Our target is a protein-disulfide reductase DsbD domain-containing protein from Gemmatimonas sp.

Target sequence: MTRTARWWALPRAVLMIAVSGVASAQPAVTARSAHVEAAVVERGVGRVAVGRTVRDRRVLVLTVADGWHIYGTHSGNSGIPTRLQWTMALPARVTEVQWPMPNTAVRGRDTTFEYEGEVAVPFTIETVGAPKASSHAVDITLGVCRDVCLPERLRVVFRTR

Starting minibinder: MDLSGISADDMWRAMDEGESRQMERIIEQARRLLAVADAKGRSSEEYREAKRELIRLRREFRRRYGGDPGALLFLRSFFFGRRSQ

This is the structural model for those sequences.
């Protein structure tokens, strides 16, 4: 029997960040752990229609605390790979998730691919047919590391119009 | 054992409740090590003691669950947070 990880529950307890309706015109829900913040924002041109297909460009922004790092989607021969799992309201789907080039770190026999600071990950939401206001989510599983790594899971809820 | 083929999803899946509980203990000790580093510094006896305890927990976990490739990947991830200052 495959078990969902109970030990991921600890990060979930830290997840409740979007407490008050802060000043943003549209609430960009920010998910936060002790050392990583995640948000989905609009940057640049928003929605574009091509025939019956609407393409909506967004950016997942991960902000890693000073002195800490996370890993890429391929972490190397050590570390915890960062994973995204999208829950999209049909018929919307995610395409073109574009991770920036990570830093390569070499220590003894280990080679890892890492990010520090702000990490911007553009992606496209594609919808065929008439778009409707909908809510979506991305679950982010990662390890955030300093002296040791801590597992974290973050969930960002975001909307399309 | 070659861990390169093990996905992150496999690492997060514990085989049973005992394994899950031991993983939680390792994570809590890792949090304690970080807290000691912040409060007392990495040269302190408290830091060395916390690190020895983490190593002990890792060794015990590896002894019991070392046949599970996900458990081995979990262990490497938590002890090799290598950008120590």
């Amino acid at each position: 029997m495959t078990r969902t990880a109970r030990w991921w529950a600890l990060p979930r307890a830290v997840l409740m960040i979007a407490v008050s309706g802060v000043a943003s015109a549209q609430p960009a829900v920010t998910a936060r752990s002790a050392h990583v913040e995640a948000a989905v924002v609009e940057r640049g041109v928003g929605r574009v229609a091509v025939g019956r297909t609407v393409r909506d460009r967004r950016v997942l922004v991960l902000t890693v605390a000073d002195g800490w790092h996370i890993y890429g989607t391929h972490s190397g021969n050590s570390g915890i790979p960062t994973r995204l799992q999208w829950t999209m309201a049909l018929p919307a789907r995610v395409t073109e998730v574009q991770w920036p080039m990570p830093n390569t770190a070499v220590r003894g026999r280990d080679t890892t691919f890492e990010y520090e600071g702000e990490v911007a990950v553009p992606f496209t939401i594609e919808t065929v047919g008439a778009p409707k206001a909908s809510s979506h989510a991305v679950d982010i599983t990662l390890g955030v590391c300093r002296d040791v790594c801590l597992p974290e899971r973050l969930r960002v809820v975001f909307r399309t119009r | 054992m070659d861990l390169s083929g093990i996905s992150a999803d496999d690492m997060w899946r514990a085989m049973d409740e005992g394994e899950s509980r031991q993983m939680e203990r390792i994570i809590e000790q890792a949090r304690r090590l970080l807290a000691v580093a912040d409060a007392k510094g990495r040269s302190s006896e408290e830091y060395r003691e916390a690190k020895r305890e983490l190593i002990r927990l890792r060794r015990e976990f590896r002894r019991r669950y070392g046949g599970d490739p996900g458990a081995l990947l979990f262990l490497r991830s938590f002890f090799f947070g290598r950008r120590s200052q």

Every structure and binding outcome here comes from computational prediction, and none has been measured.

## Design 1: Leu34 and Phe78

We begin with Ser7His, Leu34Ala, Phe78Ser and Gly81Asn in the binder. Leu34, on helix 2, nestles against target Trp68, Arg146, Asp147, Val148 and Leu150. Phe78, on helix 4, covers target residues 149 to 151 and hydrogen-bonds to Cys149, backbone to backbone. Ser7 and Gly81 only graze the target.

The model suggests that these mutations leave affinity far lower than before. No reliable binding arrangement emerges, probably because two large hydrophobic side chains shrink at once.

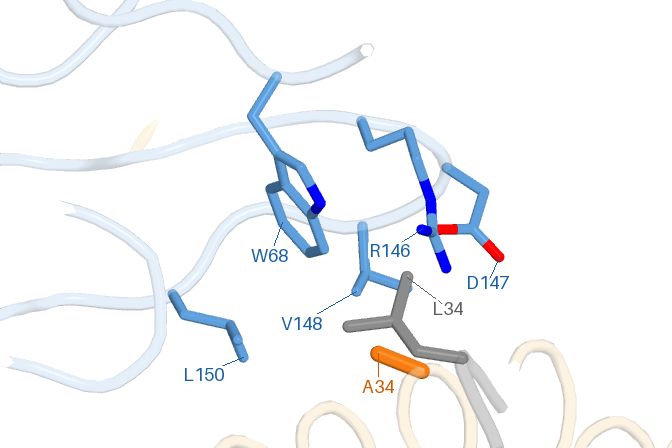
Leu34Ala beside target Trp68, Val148 and Leu150, with the old side chain gray, the new one orange and target residues blue. Only one of the repeated predictions is pictured each time, with dashes for its possible hydrogen bonds; the description keeps to bonds found in a majority of the models.

## Design 2: Helices 2 and 3

Next come Glu17Gln, Arg31Ser, Leu34Ala and Tyr47Asp. Glu17 forms a salt bridge with target Arg6, Arg31 lies against target Leu150 near the Leu34 patch, and Tyr47 hydrogen-bonds to target Asp147.

The binder's predicted grip is greatly loosened, and its position becomes uncertain. Trimming Leu34 is again a suspect, though an aspartate facing target Asp147 could also add repulsion.

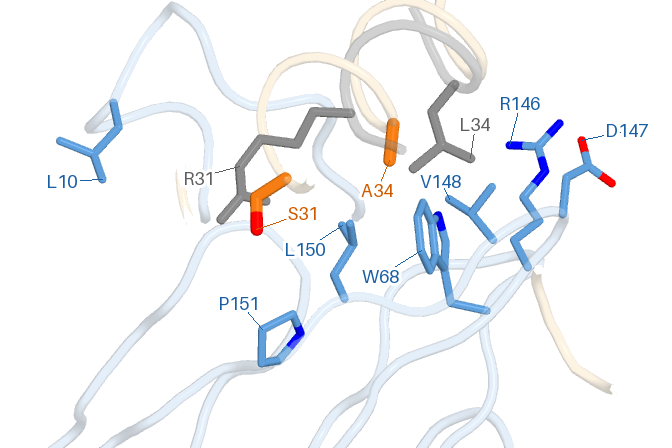
Leu34Ala and Arg31Ser near target Trp68, Val148 and Leu150.

## Design 3: Two alanines

Now take Ala14Ser and Ala37Ile. Binder Ala14, in a loop, brushes target Arg3, while Ala37 on helix 2 sits at the edge of target Arg146 and Asp147.

So here's the deal with this variant: it is predicted to bind much worse. The model cannot place it with confidence. Branched isoleucine might crowd the target loop, but such light contacts explain little.

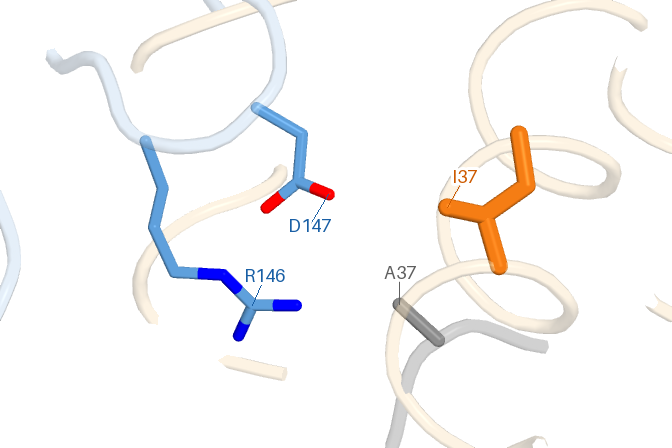
Ala37Ile overlaid on the baseline complex, beside target Arg146 and Asp147.

## Design 4: Two loop positions

Here we have Arg13Gln and Gly81Val. These binder positions make only glancing contact, with target Arg3 and Asp147 respectively.

The predicted binding outlook is likely neutral, so the starting design remains our baseline. The binder shifts, its Met11 reaches target Pro151, and Val81 skims target Arg107, while Gln13 finds no lasting partner. Apparently little is gained or lost at either position.

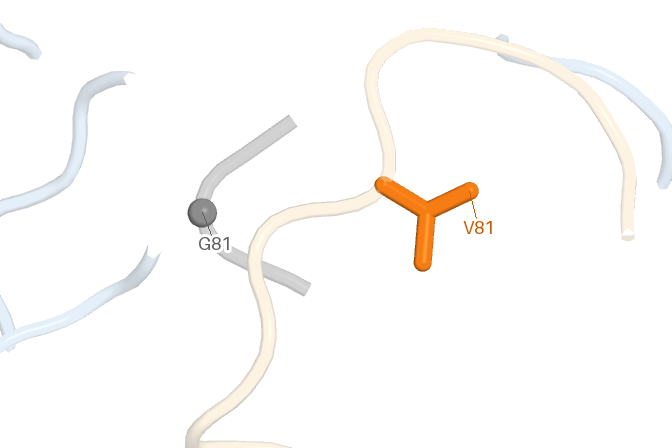
Gly81Val, with the baseline binder overlaid on the variant and no target residues drawn.

## Design 5: Helices 2 and 4

This design combines Glu24Gly, Ala30Leu, Phe78Tyr and Gly81Ser. Binder Glu24 rests on target Trp7 and Ala30 on target Val148. Phe78 covers the target's Cys149 strand, with Gly81 close to Asp147.

The model suggests much lower affinity, with no dependable docking. Glycine may destabilize helix 2, and the larger side chains at 30 and 78 may not fit, but we cannot separate these effects.

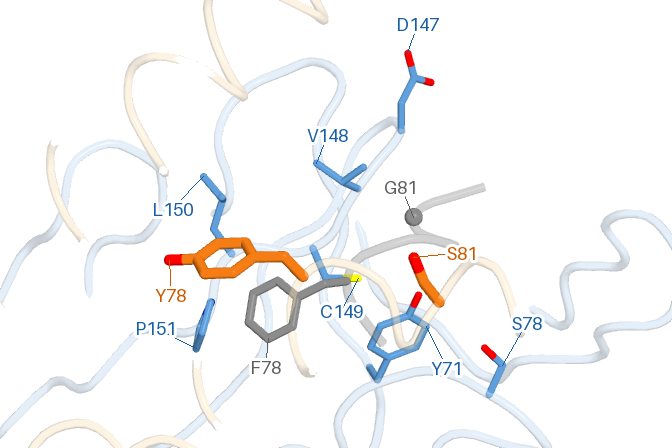
Phe78Tyr and Gly81Ser near target Tyr71, Ser78 and residues 147 to 151.

## Design 6: Polar for hydrophobic

Consider Asp9Leu, Met23Phe, Tyr47Leu and Arg82Tyr. Asp9, on the binder's helix 1, pairs with target Arg83. Met23 leans on target Trp7, Tyr47 bonds to target Asp147, and Arg82 has no regular partner.

The grip is expected to loosen sharply, and the complex is poorly defined. Leucine can supply neither the salt bridge nor the hydrogen bond, so losing both together is a plausible cause.

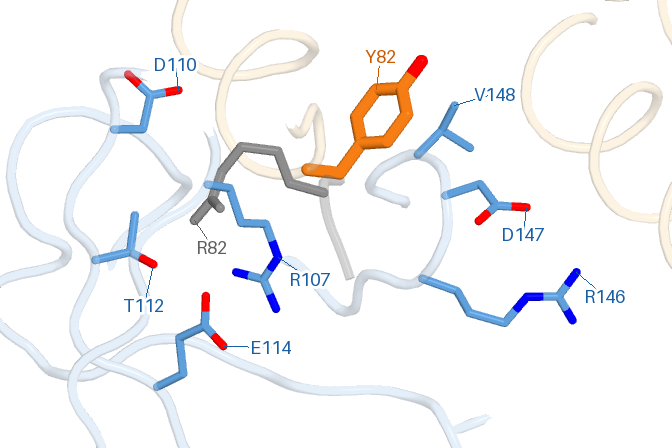
Arg82Tyr near target Arg107, Arg146 and Asp147.

## Design 7: Around the end of helix 4

The mutations are Ala8Pro, Ser77Leu, Phe79Gln and Arg83Pro. Binder Ser77 touches target Ile80 and hydrogen-bonds to the target's Gly79 backbone. Ala8, Phe79 and Arg83 lightly brush target Pro81, Val148 and Arg107, respectively.

This one is predicted to bind better, and all four mutations enter the baseline. The binder shifts, and Leu77 settles against target Ile80, Cys149 and Pro151, taking over the backbone bond to Cys149 from Phe78. Binder Arg76 now bonds to target Gly79, Leu73 meets Ile80, Gln79 bonds to Ser78, and Pro8 rests on Pro81.

Leucine seems well suited to that nonpolar surface, although the mutations share the credit.

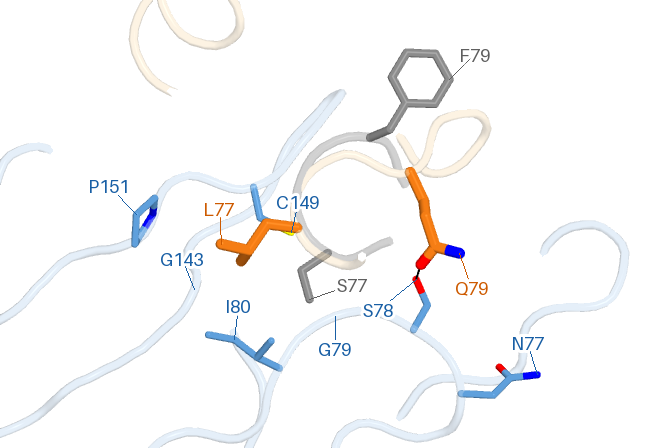
Ser77Leu and Phe79Gln near target Ser78, Ile80, Cys149 and Pro151.

## Design 8: Loop and tail

On this baseline we try Ala14Pro, Met15Ser, Arg82Asp and Ser84Pro. Binder Arg82 lies against target Arg107. Met15 grazes target Thr4 and Trp7, Ser84 grazes Gly67, and Ala14 makes no consistent contact.

The predicted outlook is strongly negative, with no trustworthy placement. The contacts offer little explanation, though proline at 14 might distort the loop after helix 1.

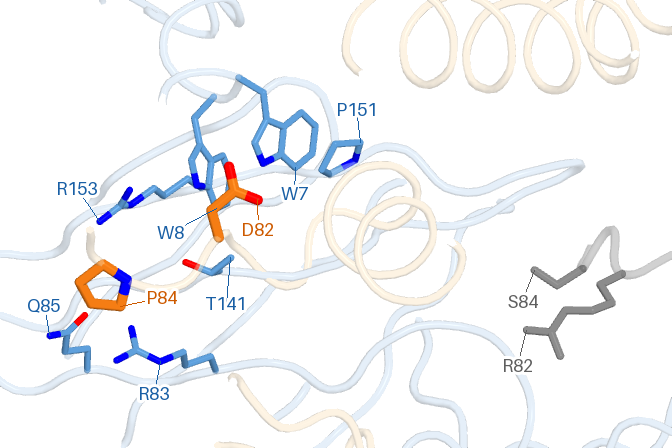
Arg82Asp and Ser84Pro overlaid on the baseline complex, with target Trp7, Arg83 and Pro151 among the residues drawn.

## Design 9: Entering helix 2

Next are Arg13Val, Asp16Ser, Ser20Ala and Met23Arg. Only binder Met23 has a substantial contact, against target Trp7. Arg13 and Ser20 skim the target's N-terminal segment, and Asp16 has no stable partner.

The model suggests that affinity falls steeply, and it finds no convincing complex. A charge replacing methionine might disturb local packing, but the cause is unresolved.

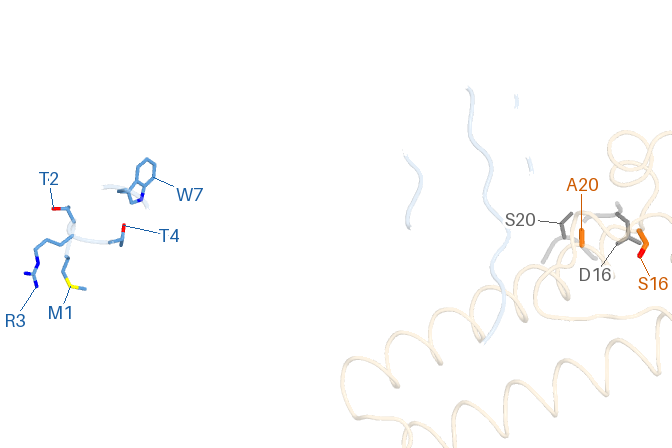
Asp16Ser and Ser20Ala near target Arg3, Thr4 and Trp7.

## Design 10: A ring and a charge

The binder is altered by Trp12Tyr and Arg42Glu. Trp12 sits against target Trp7, Trp8 and Pro151. Arg42 forms a salt bridge with target Asp147, despite lying near the positive Arg146.

Its modelled grip is thereby much weakened, and the docking is uncertain. Reversing the charge could turn attraction to Asp147 into repulsion, though the tyrosine may contribute too.

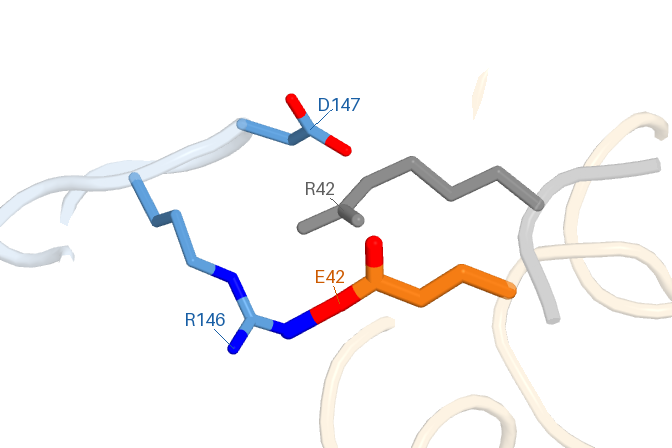
Arg42Glu beside target Arg146 and Asp147.

## Design 11: Asp9, Asp38 and others

Now we make Asp9Phe, Trp12Leu, Arg13Met and Asp38Trp. Binder Asp9 and Asp38 form salt bridges with target Arg83 and Arg146, respectively. Trp12 touches the target's tryptophans and Pro151, while Arg13 brushes Thr4.

Here's the deal: predicted binding is far worse, and no clear arrangement appears. Bulky rings replace both aspartates, which probably costs charge pairing and may cause crowding.

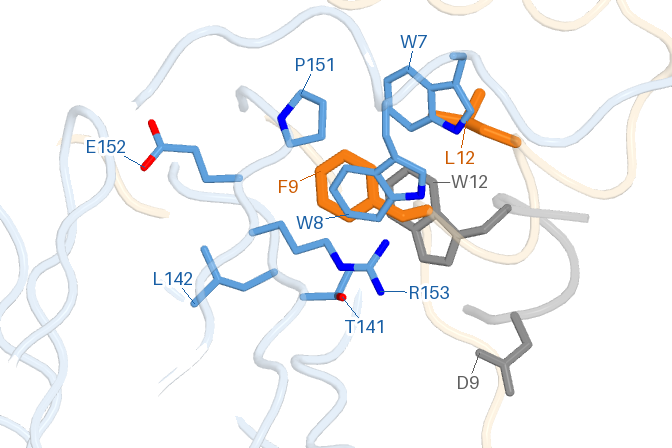
Trp12Leu and Asp9Phe overlaid on the baseline complex, near target Trp7, Thr141, Pro151 and Arg153.

## Design 12: Reshaping side chains

This set is Met15Lys, Ile27Val, Ala37Asp and Leu73Ile. Binder Ile27 contacts target Trp7 and Pro151, and Leu73 contacts Ile80. Met15 is peripheral, and Ala37 borders target Arg146 and Asp147.

The computed outlook is strongly negative, with the binder's position unresolved. Even conservative swaps can spoil hydrophobic packing. This is also another setback involving a larger residue at 37, hinting that space there is tight.

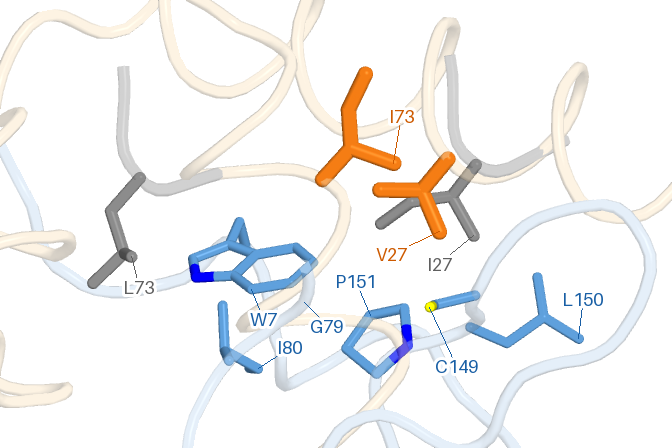
Ile27Val and Leu73Ile overlaid on the baseline complex, near target Trp7, Ile80 and Pro151.

## Design 13: Ser7 and Gly81

Take Ser7Asp and Gly81Gln, both in binder loops. Ser7 has no persistent contact, and Gly81 just reaches target Arg107.

The model suggests that this pair leaves affinity higher than before, so both join the baseline. Asp7 forms a salt bridge with target Arg83. Gln81 hydrogen-bonds to target Tyr71 and Ser78, lies against Arg146 and Asp147, and pairs backbones with Asp147. Binder Arg82 also gains a backbone hydrogen bond with target Arg107.

Glutamine plausibly offers reach and polar groups that valine, serine and asparagine do not combine, though those were tried in an earlier background and Asp7 may share the credit.

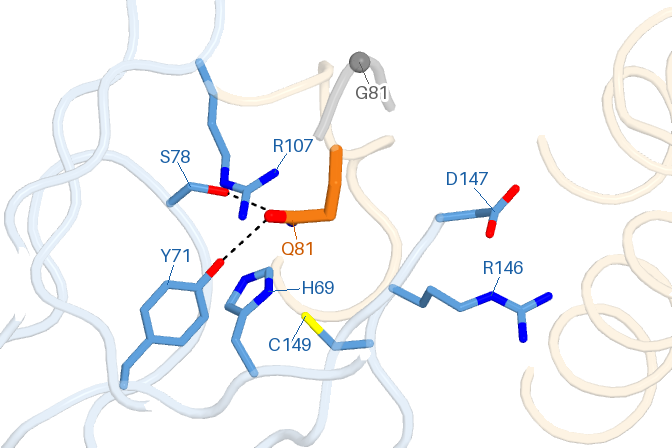
Gly81Gln among target His69, Tyr71, Ser78, Arg146 and Asp147.

## Design 14: In and after helix 1

We now try Pro8Val, Trp12Gln, Arg13Gln and Ser20Asp. Binder Pro8 currently rests on target Arg83, and Trp12 on target Trp7 and Pro151. Arg13 and Ser20 are marginal contacts.

The predicted grip loosens greatly. The binder shifts, none of the new residues holds a contact, and binder Asp9 loses its salt bridge to target Arg83. Helix 1 appears to disengage, perhaps because polar glutamine at 12 suits the nonpolar surface poorly.

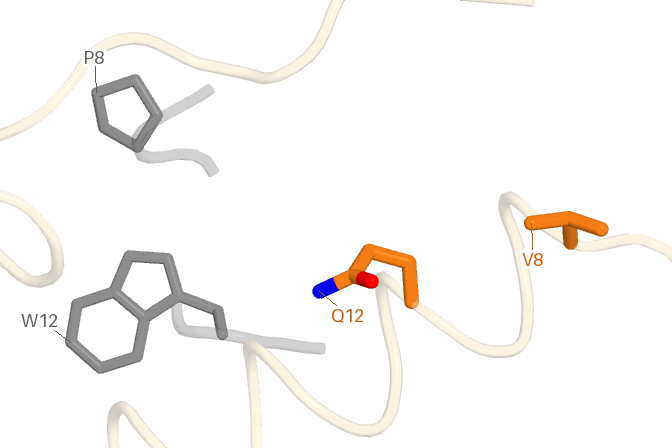
Trp12Gln and Pro8Val, with the baseline binder overlaid on the variant and no target residues drawn.

## Design 15: Helix 1 and the tail

Here are Asp9Ala, Trp12Leu, Arg82Asp and Ser84Pro. Binder Asp9 pairs with target Arg83, Trp12 contacts Trp7 and Pro151, and Arg82 and Ser84 both lie against Arg107.

This variant is predicted to bind better and becomes the baseline. Leu12 meets target Pro151 and Arg153, Asp82 retains the backbone bond with Arg107, and Pro84 rests against that arginine. Binder Gln81 gains a hydrogen bond to target His69. Ala9 gives up its salt bridge, perhaps affordably now that Asp7 pairs with Arg83.

Notice that Trp12Leu, Arg82Asp and Ser84Pro all appeared in designs that fared badly. Their effects seem to depend on the accompanying mutations.

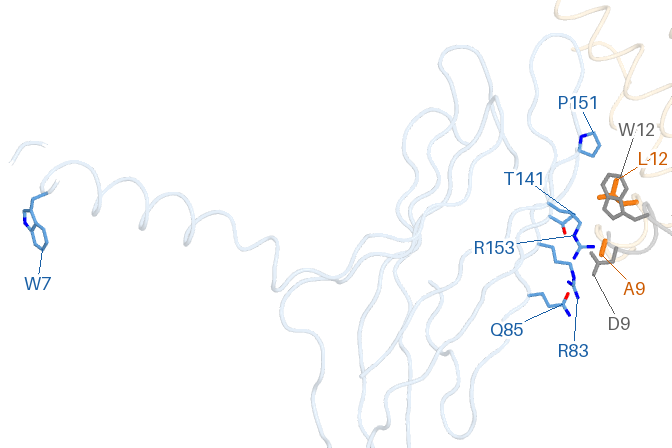
Trp12Leu and Asp9Ala near target Arg83, Thr141, Pro151 and Arg153.

## Design 16: Facing the Asp147 loop

Consider Leu34Glu, Asp38Ala, Arg42Thr and Phe78Trp. Binder Leu34 still occupies the patch around target Trp68, Val148 and Leu150. Asp38 and Arg42 pair with target Arg146 and Asp147, while Phe78 now only skims the surface.

The predicted outlook is strongly negative, and the model cannot settle on a complex. Putting a charge into a hydrophobic patch while removing both neighboring salt bridges is the likely reason.

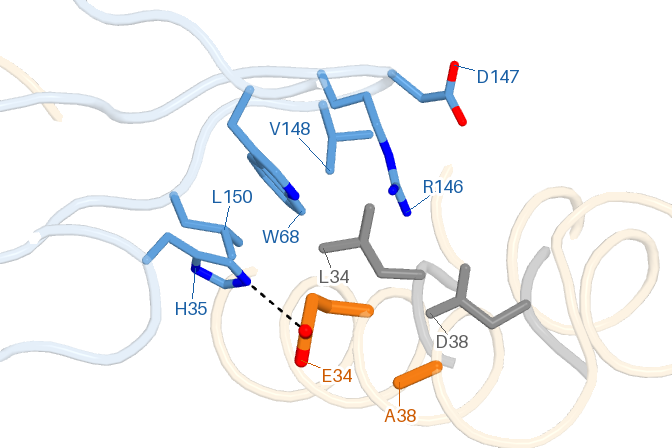
Leu34Glu and Asp38Ala near target Trp68, Arg146, Asp147 and Leu150.

## What this target wants

The best overall is design 15, which carries forward the mutations of designs 7 and 13. It has a confidently modelled interface and far better predicted binding than the start.

Its sequence: MDLSGIDPADMLRAMDEGESRQMERIIEQARRLLAVADAKGRSSEEYREAKRELIRLRREFRRRYGGDPGALLFLRLFQFQDPPQ

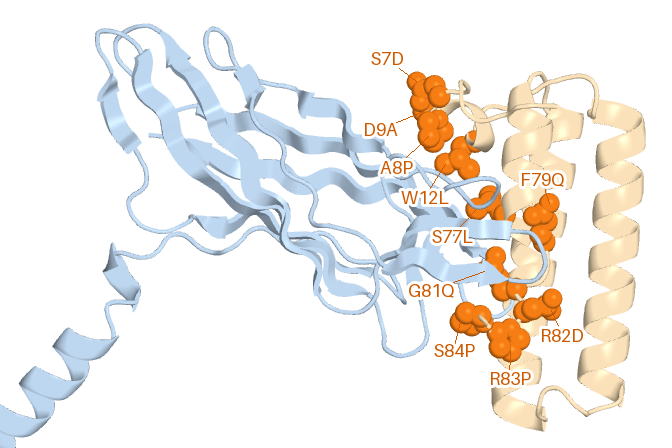
The final complex, with the target pale blue, the binder pale orange and side chains that differ from the start as orange spheres.

The predictions favor hydrophobic cover along target Val148 to Pro151 and nearby Ile80, supplied by binder Leu34 and Leu77 with support from Met11, Leu12, Ile27 and Leu73. Around that core they favor complementary polar groups: Asp7 for target Arg83, Asp38 for Arg146, and Arg42 and Tyr47 for Asp147. A long, polar Gln81 reaches target His69 and Tyr71, while backbone hydrogen bonds secure helix 4 and the tail to target Cys149, Asp147, Arg107 and Val106.

They argue against shrinking or charging binder Leu34, enlarging Ala37, placing a polar residue at 12, or removing the partners of target Arg146 and Asp147. Because mutations always came in groups, each of these preferences remains an inference.